# Nanobody substitutions against an archaeal radical SAM protein

Target, an archaeal radical SAM protein (possibly one domain of it): MGEGREPPLLVVSTLVVPHYVDEHEIFNIANYIAEINPETPYVLLAFAPQHLMHDVPTTSRRQMEKVYKAAQEAGLKNIYIGNPWLLR

Starting nanobody, numbered sequentially like the target: QVQLVESGGGLVQAGGSLRLSCAVSGRTSSIYIMGWFRQAPGKEREFVATISWKRGSTLYADSVKGRFTISRDTAKNMVFLQMNSLKIEDTALYYCAVDTVPRSGGTNDPSTYDYWGQGTQVTVSS

A model of the two together, with the target as the first chain:
């Protein structure tokens, strides 16, 4: 099992909703992922309000930097930013 | 099924240093994340620092960055908080806490942690 065969790719993602998801929640999640496999890809998705969430701002560049650093500090090696065109 | 006992609190002059210890006993194989919190009279419990047990990764409250260092000794089941450059506003009852169930809660949220110590008092005088 596994010799010469690529295993199924597990990719984890988190939607970074301002006021609801910050570096403390990302650190907790990222630490759990890293304990399983630090090479697991982790996607931090930028959020933009579209419907009933008018009072929640778009993920800022500063907030994305904080959560990216938290995932890095937790030990993840492959961290990606999704929807980067939304960052203000 | 985890017990936490803090020690090392006391009276210290502003600018001084103090080291808190937290001894963890019981079912220590389940430790996921450890944290330090503090509570001043009339205020809500405030996050200070967190450390992941297996990996040793850390995160700090902005108010203590560069002054406090959290560490752990997994062989002795102990967590420490080295507090340098102490300020009067650091005066509080300091609690050690443990999270034994991995989940998506914030490490700065007291509800993330399922076991707590009784606290050790730190008093900083001018």
């Amino acid at each position: 099992m596994g010799e010469g065969r690529e295993p199924p790719l597990l990719v984890v993602s988190t939607l970074v909703v301002p006021h609801y998801v910050d570096e403390h929640e990302i650190f907790n999640i990222a630490n759990y992922i890293a304990e399983i496999n630090p090479e697991t890809p982790y996607v931090l998705l930028a959020f933009a309000p579209q419907h009933l969430m008018h009072d929640v701002p778009t993920t800022s560049r500063r907030q994305m930097e904080k959560v990216y650093k938290a995932a890095q500090e937790a030990g993840l090696k492959n961290i990606y930013i999704g929807n980067p065109w939304l960052l203000r | 099924q985890v017990q936490l006992v803090e020690s090392g609190g006391g009276l210290v002059q502003a600018g001084g240093s103090l080291r808190l210890s937290c001894a963890v006993s019981g079912r220590t194989s389940s430790i996921y994340i450890m944290g330090w919190f503090r509570q001043a009279p009339g205020k809500e419990r405030e996050f200070v620092a967190t450390i992941s047990w297996k990996r040793g990764s850390t995160l700090y409250a902005d108010s203590v960055k560069g002054r406090f260092t959290i560490s752990r000794d997994t062989a002795k089941n102990m967590v420490f908080l080295q507090m340098n450059s102490l300020k009067i506003e650091d005066t509080a009852l300091y609690y050690c806490a443990v999270d034994t169930v991995p989940r998506s809660g914030g490490t700065n949220d007291p509800s993330t942690y399922d076991y707590w110590g009784q606290g050790t008092q730190v008093t900083v005088s001018s």

All structures and effects reported here came from computational prediction rather than measurement.

## Step 1

G105->V + T107->V altered the binder's CDR3. G105's backbone had hydrogen-bonded to target N28, while T107 bonded to target H24 through backbone and side chain and lay against N28. The pair seemed not to matter for predicted binding, and the start remained the running best. The backbone bonds survived, and V107, lacking a hydroxyl, packed against target H24, F27 and N28. Valine's threonine-like shape probably helped it fit.

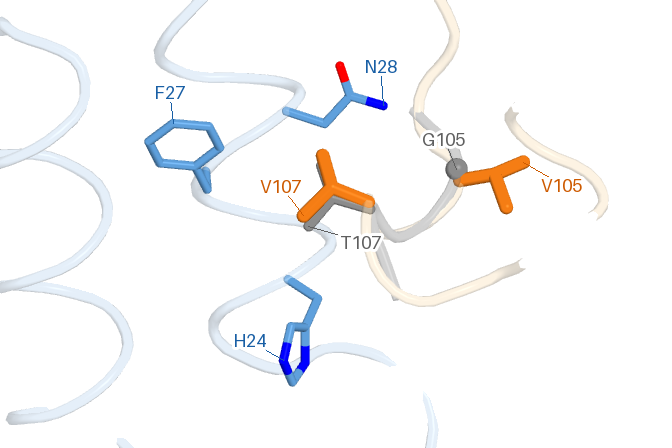
G105->V + T107->V near target H24, F27 and N28, with old side chains gray, new ones orange and target residues blue. Only one of the repeated predictions is pictured each time, with dashes for its possible hydrogen bonds; some don't hold up in repeat predictions, and the text doesn't count them.

## Step 2

In T50->S + P102->E + R103->T, CDR2's T50 had touched target F27, P102 had rested on target Y32, and R103's backbone had bonded to target N28. The modelled substitutions appeared to impair binding severely and were dropped. No reliable pose emerged, though lost nonpolar contact with the two aromatic rings was a plausible cause.

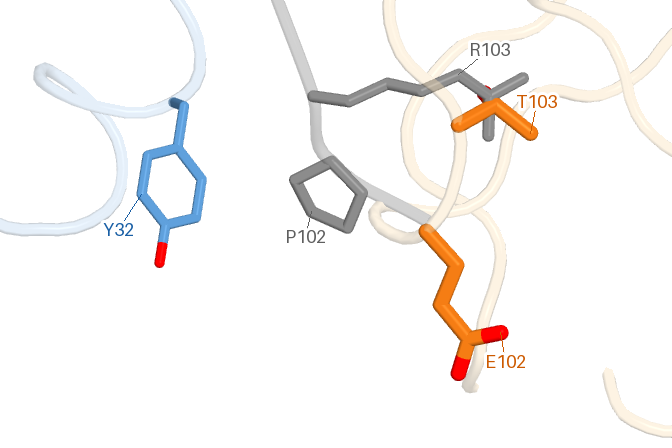
P102->E and R103->T near target Y32, overlaid on the earlier pose.

## Step 3

P102->H + N108->Q replaced CDR3 residues lying against target Y32 and H24, respectively. Predicted binding was weaker, and the pair was discarded. Both contacts persisted and Q108 added a hydrogen bond to target D22, but binder I33 lost touch with target N28. Removing proline's rigidity may have cost more than the new bond supplied.

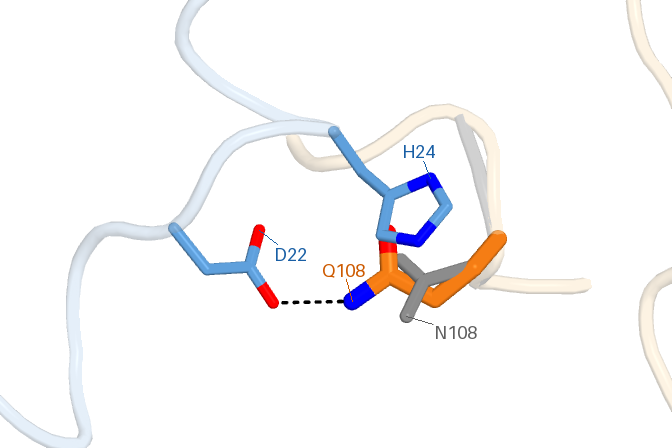
N108->Q beside target D22 and H24.

## Step 4

T58->N + T107->Y changed a CDR2 residue that only grazed target F27 and E73, and the threonine bonded to target H24. This seemed to hurt predicted binding and was not kept. Y107 hydrogen-bonded to target N28 but lost H24, and binder Y32 lost its bonds to N28. The large ring may have displaced this network.

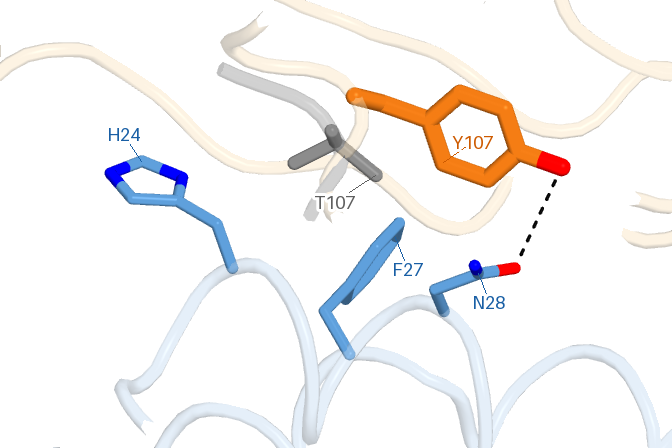
T107->Y among target H24, F27 and N28.

## Step 5

Y32->E + T107->R again replaced the H24-bonded threonine, together with the CDR1 tyrosine. That tyrosine had hydrogen-bonded to target N28, N31 and Y32 and packed along the helix from N31 to E35. In the model, binding appeared greatly impaired, and the pair was rejected. The pose was uncertain, but glutamate would have offered no ring and brought negative charge near target E35.

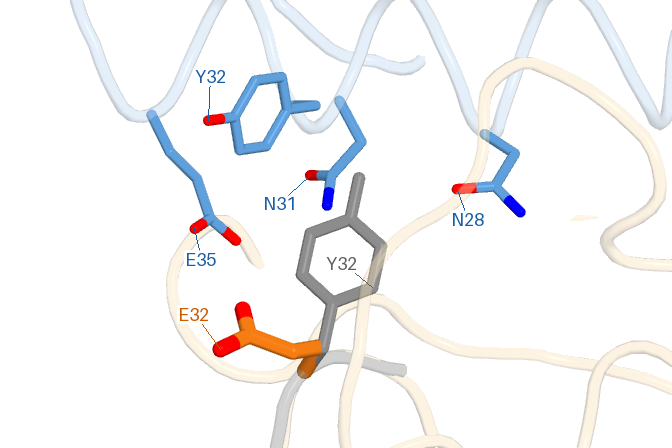
Y32->E overlaid on the earlier pose, with target N28, N31, Y32 and E35.

## Step 6

Y32->L + D99->T combined the same tyrosine with a CDR3 aspartate at the fringe of target N28. The binder was predicted to bind far more weakly, so neither was retained. Neither new residue held a stable contact, and binder S52 lost its bond to target N31. Hydrophobicity alone apparently could not replace tyrosine's ring and hydroxyl, although D99 may also have supported the loop.

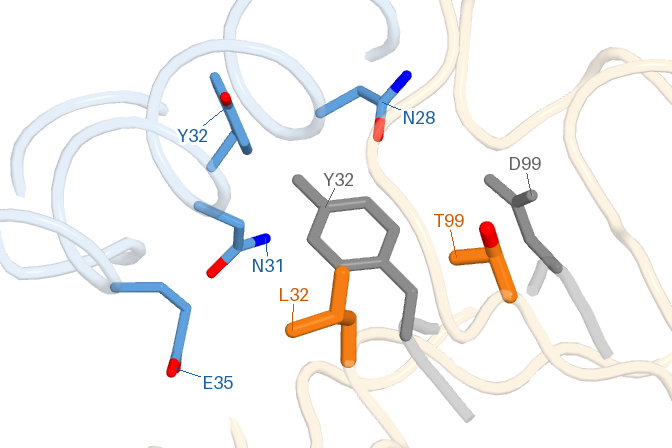
Y32->L + D99->T near target N28, N31, Y32 and E35.

## Step 7

T107->S + N108->H changed neighboring binder residues that both touched target H24. They seemed to hurt predicted binding badly and were dropped. The model settled on no dependable arrangement. Serine kept the hydroxyl but lacked the branching shared by threonine and valine, hinting that shape mattered more, unless histidine was responsible.

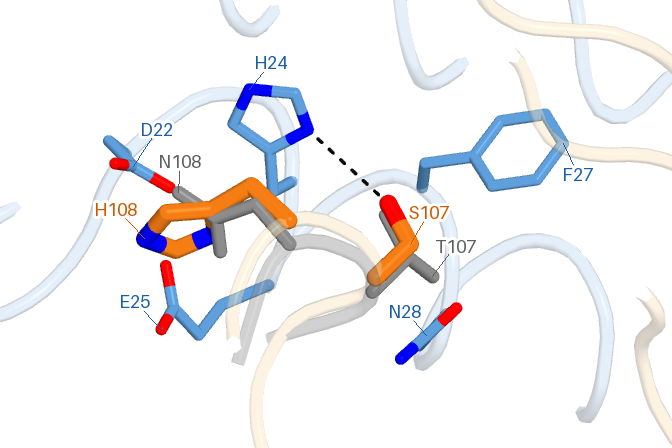
T107->S + N108->H with target D22, H24, E25, F27 and N28.

## Step 8

I33->K + G105->L involved two binder contacts with target N28, CDR1's I33 by packing and G105 by a backbone bond. Modelled binding was sharply impaired, and the running best stood. With no trustworthy pose, the cause remained open. Lysine may have buried a charge, or leucine may have overfilled a space that had accepted valine.

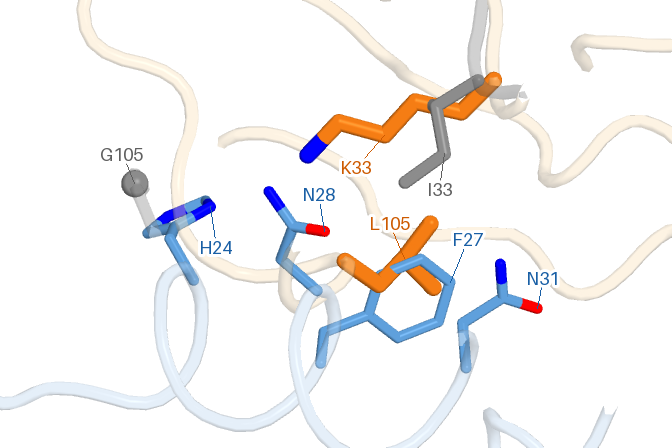
I33->K + G105->L overlaid on the earlier pose, with target H24, F27, N28 and N31.

## Step 9

S57->I + T107->L replaced the H24-bonded threonine and a CDR2 serine that had touched target F27 and A74 and bonded to the backbone of E73. Predicted binding became much weaker, and both were discarded. The complex could not be placed reliably, and extra bulk at either site might have kept the surfaces apart.

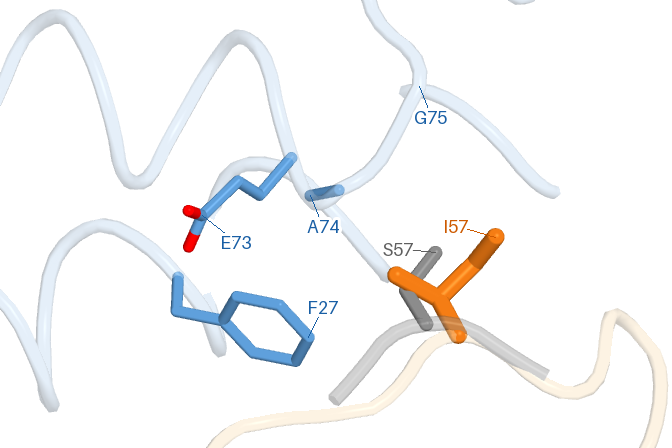
S57->I near target F27, E73, A74 and G75.

## Step 10

S57->G + T112->I changed that serine again, plus a CDR3 threonine that scarcely reached target N28. The pair seemed to help predicted binding and became the running best. Neither new residue made much contact, and binder Y32 lost hydrogen bonds to target N28 and N31. However, binder K54 gained a salt bridge with target E35, I33 met target N31, and R55 met target P38. Glycine may have let CDR2 reseat, though its effect was not separated from isoleucine's.

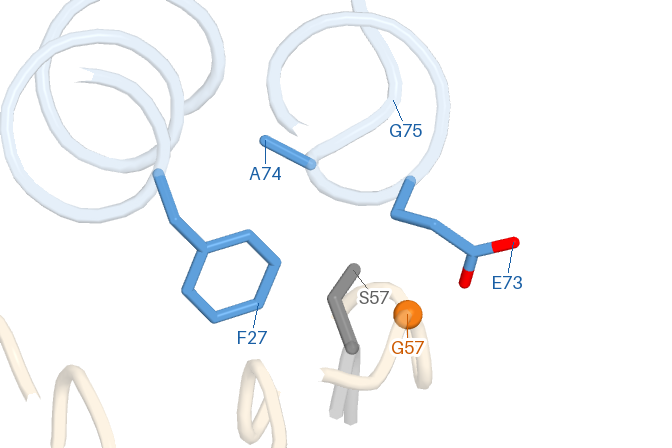
S57->G near target F27, E73, A74 and G75.

## Step 11

In T58->E + G106->L, the old residues had made backbone hydrogen bonds to target E73 and E25, respectively. The model suggested heavily impaired binding, and the pair was rejected. No convincing pose formed. E58 might have repelled target E73, or greasy leucine might have suited the acidic surroundings of E25 poorly.

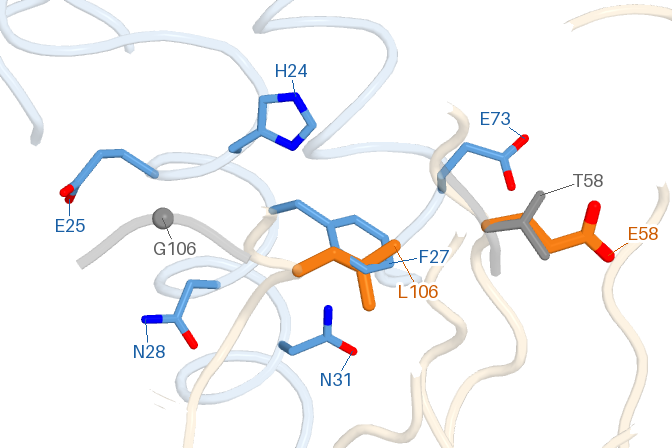
T58->E + G106->L overlaid on the earlier pose, with target H24, E25, F27, N28, N31 and E73.

## Step 12

S52->T + I112->K replaced a CDR2 serine hydrogen-bonded to target N31 and the isoleucine grazing target N28. The binder was predicted to bind more strongly, making this the running best. T52 packed against target F27 and N31, its added methyl probably filling a small gap, and K112 hydrogen-bonded to N28. Binder Y32 regained its bond to N31 and T58 added one to target E73, although K54's salt bridge disappeared.

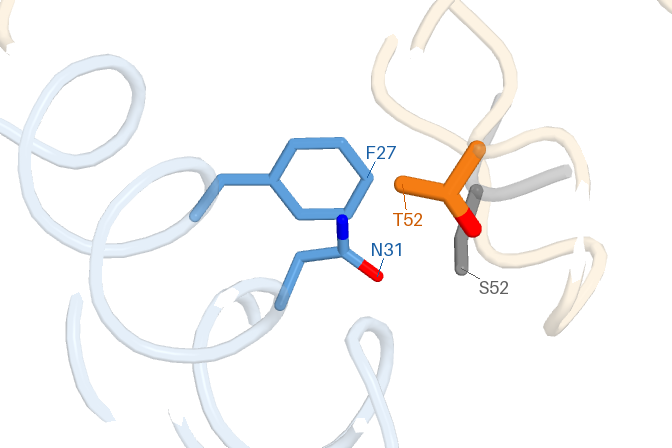
S52->T beside target F27 and N31.

## Step 13

R55->L + R103->L + K112->I replaced three basic residues. R55 in CDR2 had touched target A34, E35 and P38 and bonded to A74's backbone, while R103's backbone and K112 had bonded to target N28. The set seemed to help predicted binding and was carried forward. L55 kept the A34 and E35 contacts. L103 kept the backbone bond and added packing against target I29 and Y32, a hydrophobic patch that likely suited leucine. I112 gave up its bond to N28, while binder Y32 recovered its own. No single substitution could be credited.

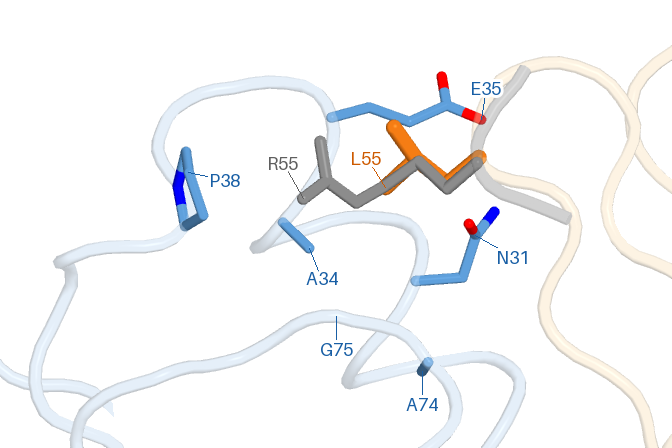
R55->L with target N31, A34, E35, P38, A74 and G75.

## Step 14

In G106->R + N108->G, the glycine's backbone had bonded to target E25, and the asparagine had leaned on target H24. Modelled binding appeared essentially unaffected, so the running best stayed. R106 formed a salt bridge with target D22 and packed against H24 and E25, while G108's backbone bonded to H24. The new contacts may merely have offset the old ones.

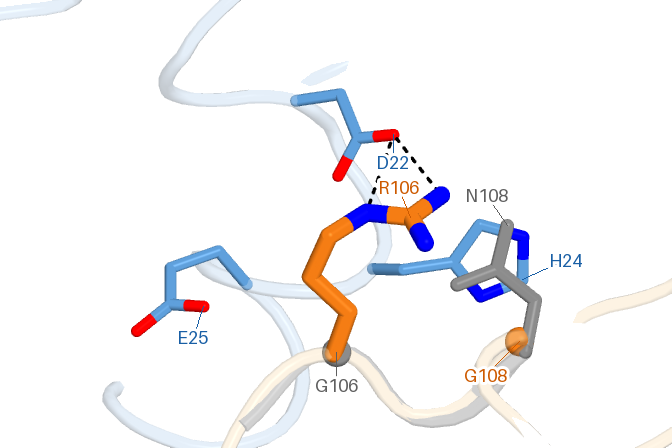
G106->R + N108->G near target D22, H24 and E25.

## Step 15

T52->Y + L103->E + T107->Y changed binder residues that had touched target F27 and N31, the I29 and Y32 patch, and H24 and F27, respectively. Expected binding fell steeply, and the set was dropped. No credible pose remained. The tyrosines may have crowded F27, and glutamate would have matched the hydrophobic patch badly.

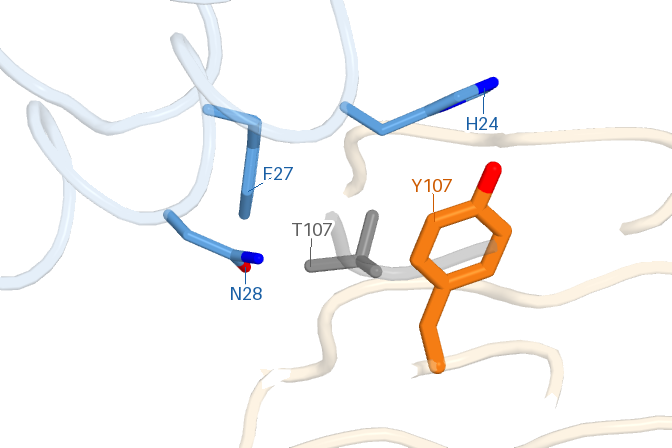
T107->Y beside target H24, F27 and N28.

## Step 16

G105->A + G106->D replaced the CDR3 glycines whose backbones had bonded to target N28 and E25. They seemed to hurt predicted binding greatly and were not kept. A105 retained its bond, but D106 sat near target D22 and E25, and binder T107 lost its backbone bond to target H24. Charge repulsion was the likely cause, since variants with V105 or R106 had been tolerated.

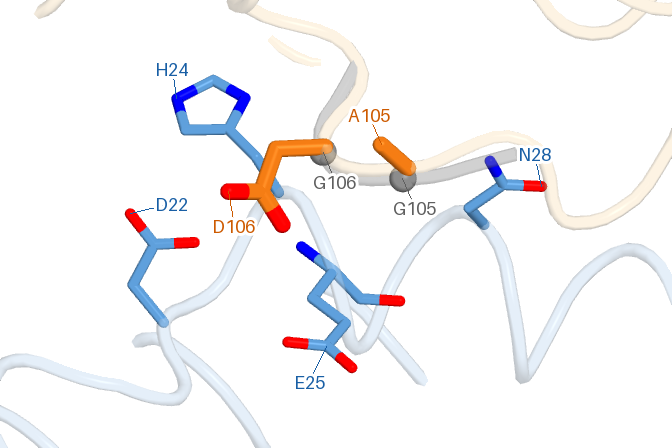
G105->A + G106->D with target D22, H24, E25 and N28.

## Step 17

In L55->M + T58->Y + P102->L, L55 had packed against target A34 and E35, T58 had hydrogen-bonded to target E73, and P102 had rested on target Y32. Modelled binding appeared drastically impaired, and the set was rejected. The pose was too uncertain to explain this, although every variant replacing T58 or P102 had fared worse.

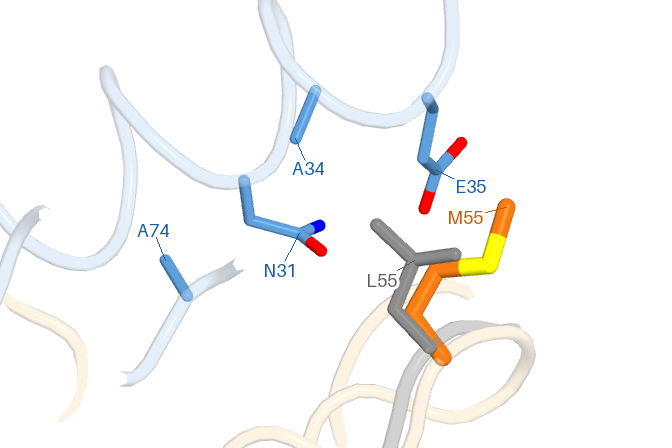
L55->M overlaid on the earlier pose, with target N31, A34, E35 and A74.

## What the predictions favored

The best design came from step 13 and carried S52->T + R55->L + S57->G + R103->L + T112->I. It had a confidently modelled interface and far better predicted binding than the start.

Final sequence: QVQLVESGGGLVQAGGSLRLSCAVSGRTSSIYIMGWFRQAPGKEREFVATITWKLGGTLYADSVKGRFTISRDTAKNMVFLQMNSLKIEDTALYYCAVDTVPLSGGTNDPSIYDYWGQGTQVTVSS

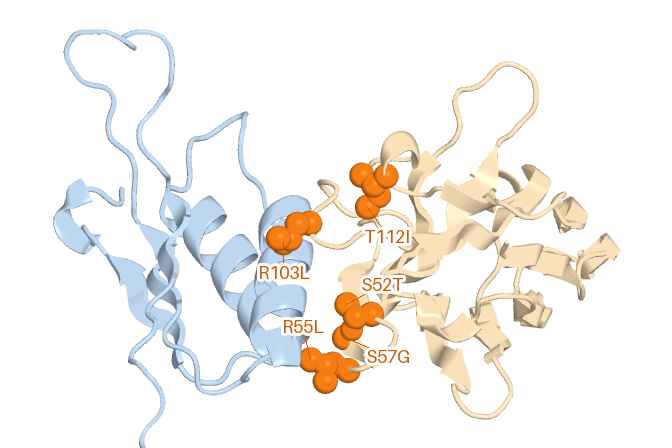
The final complex, with the target pale blue, the binder pale orange and side chains differing from the start as orange spheres.

Because substitutions always came in groups, preferences at single positions remained inferences. The predictions favored a binder lying along the target helix from E23 to E35. Binder Y32 supplied a ring and hydrogen bonds around target N28 and N31. The CDR3 backbone at 103, 105, 106 and 107 bonded to target N28, E25 and H24, with a small branched threonine or valine suiting 107.

Compact, uncharged side chains were favored for packing: binder T50, T52 and L59 on target F27, framework F47 on H24, L55 on A34 and E35, and P102 and L103 on the Y32 and I29 patch. Nearby, the predictions favored glycine at binder 57 and threonine at 58, facing target E73. They disfavored replacing binder Y32 or P102, adding bulk at 57 or 107, large rings at 52, and acidic residues at 58, 103 or especially 106, beside target D22 and E25.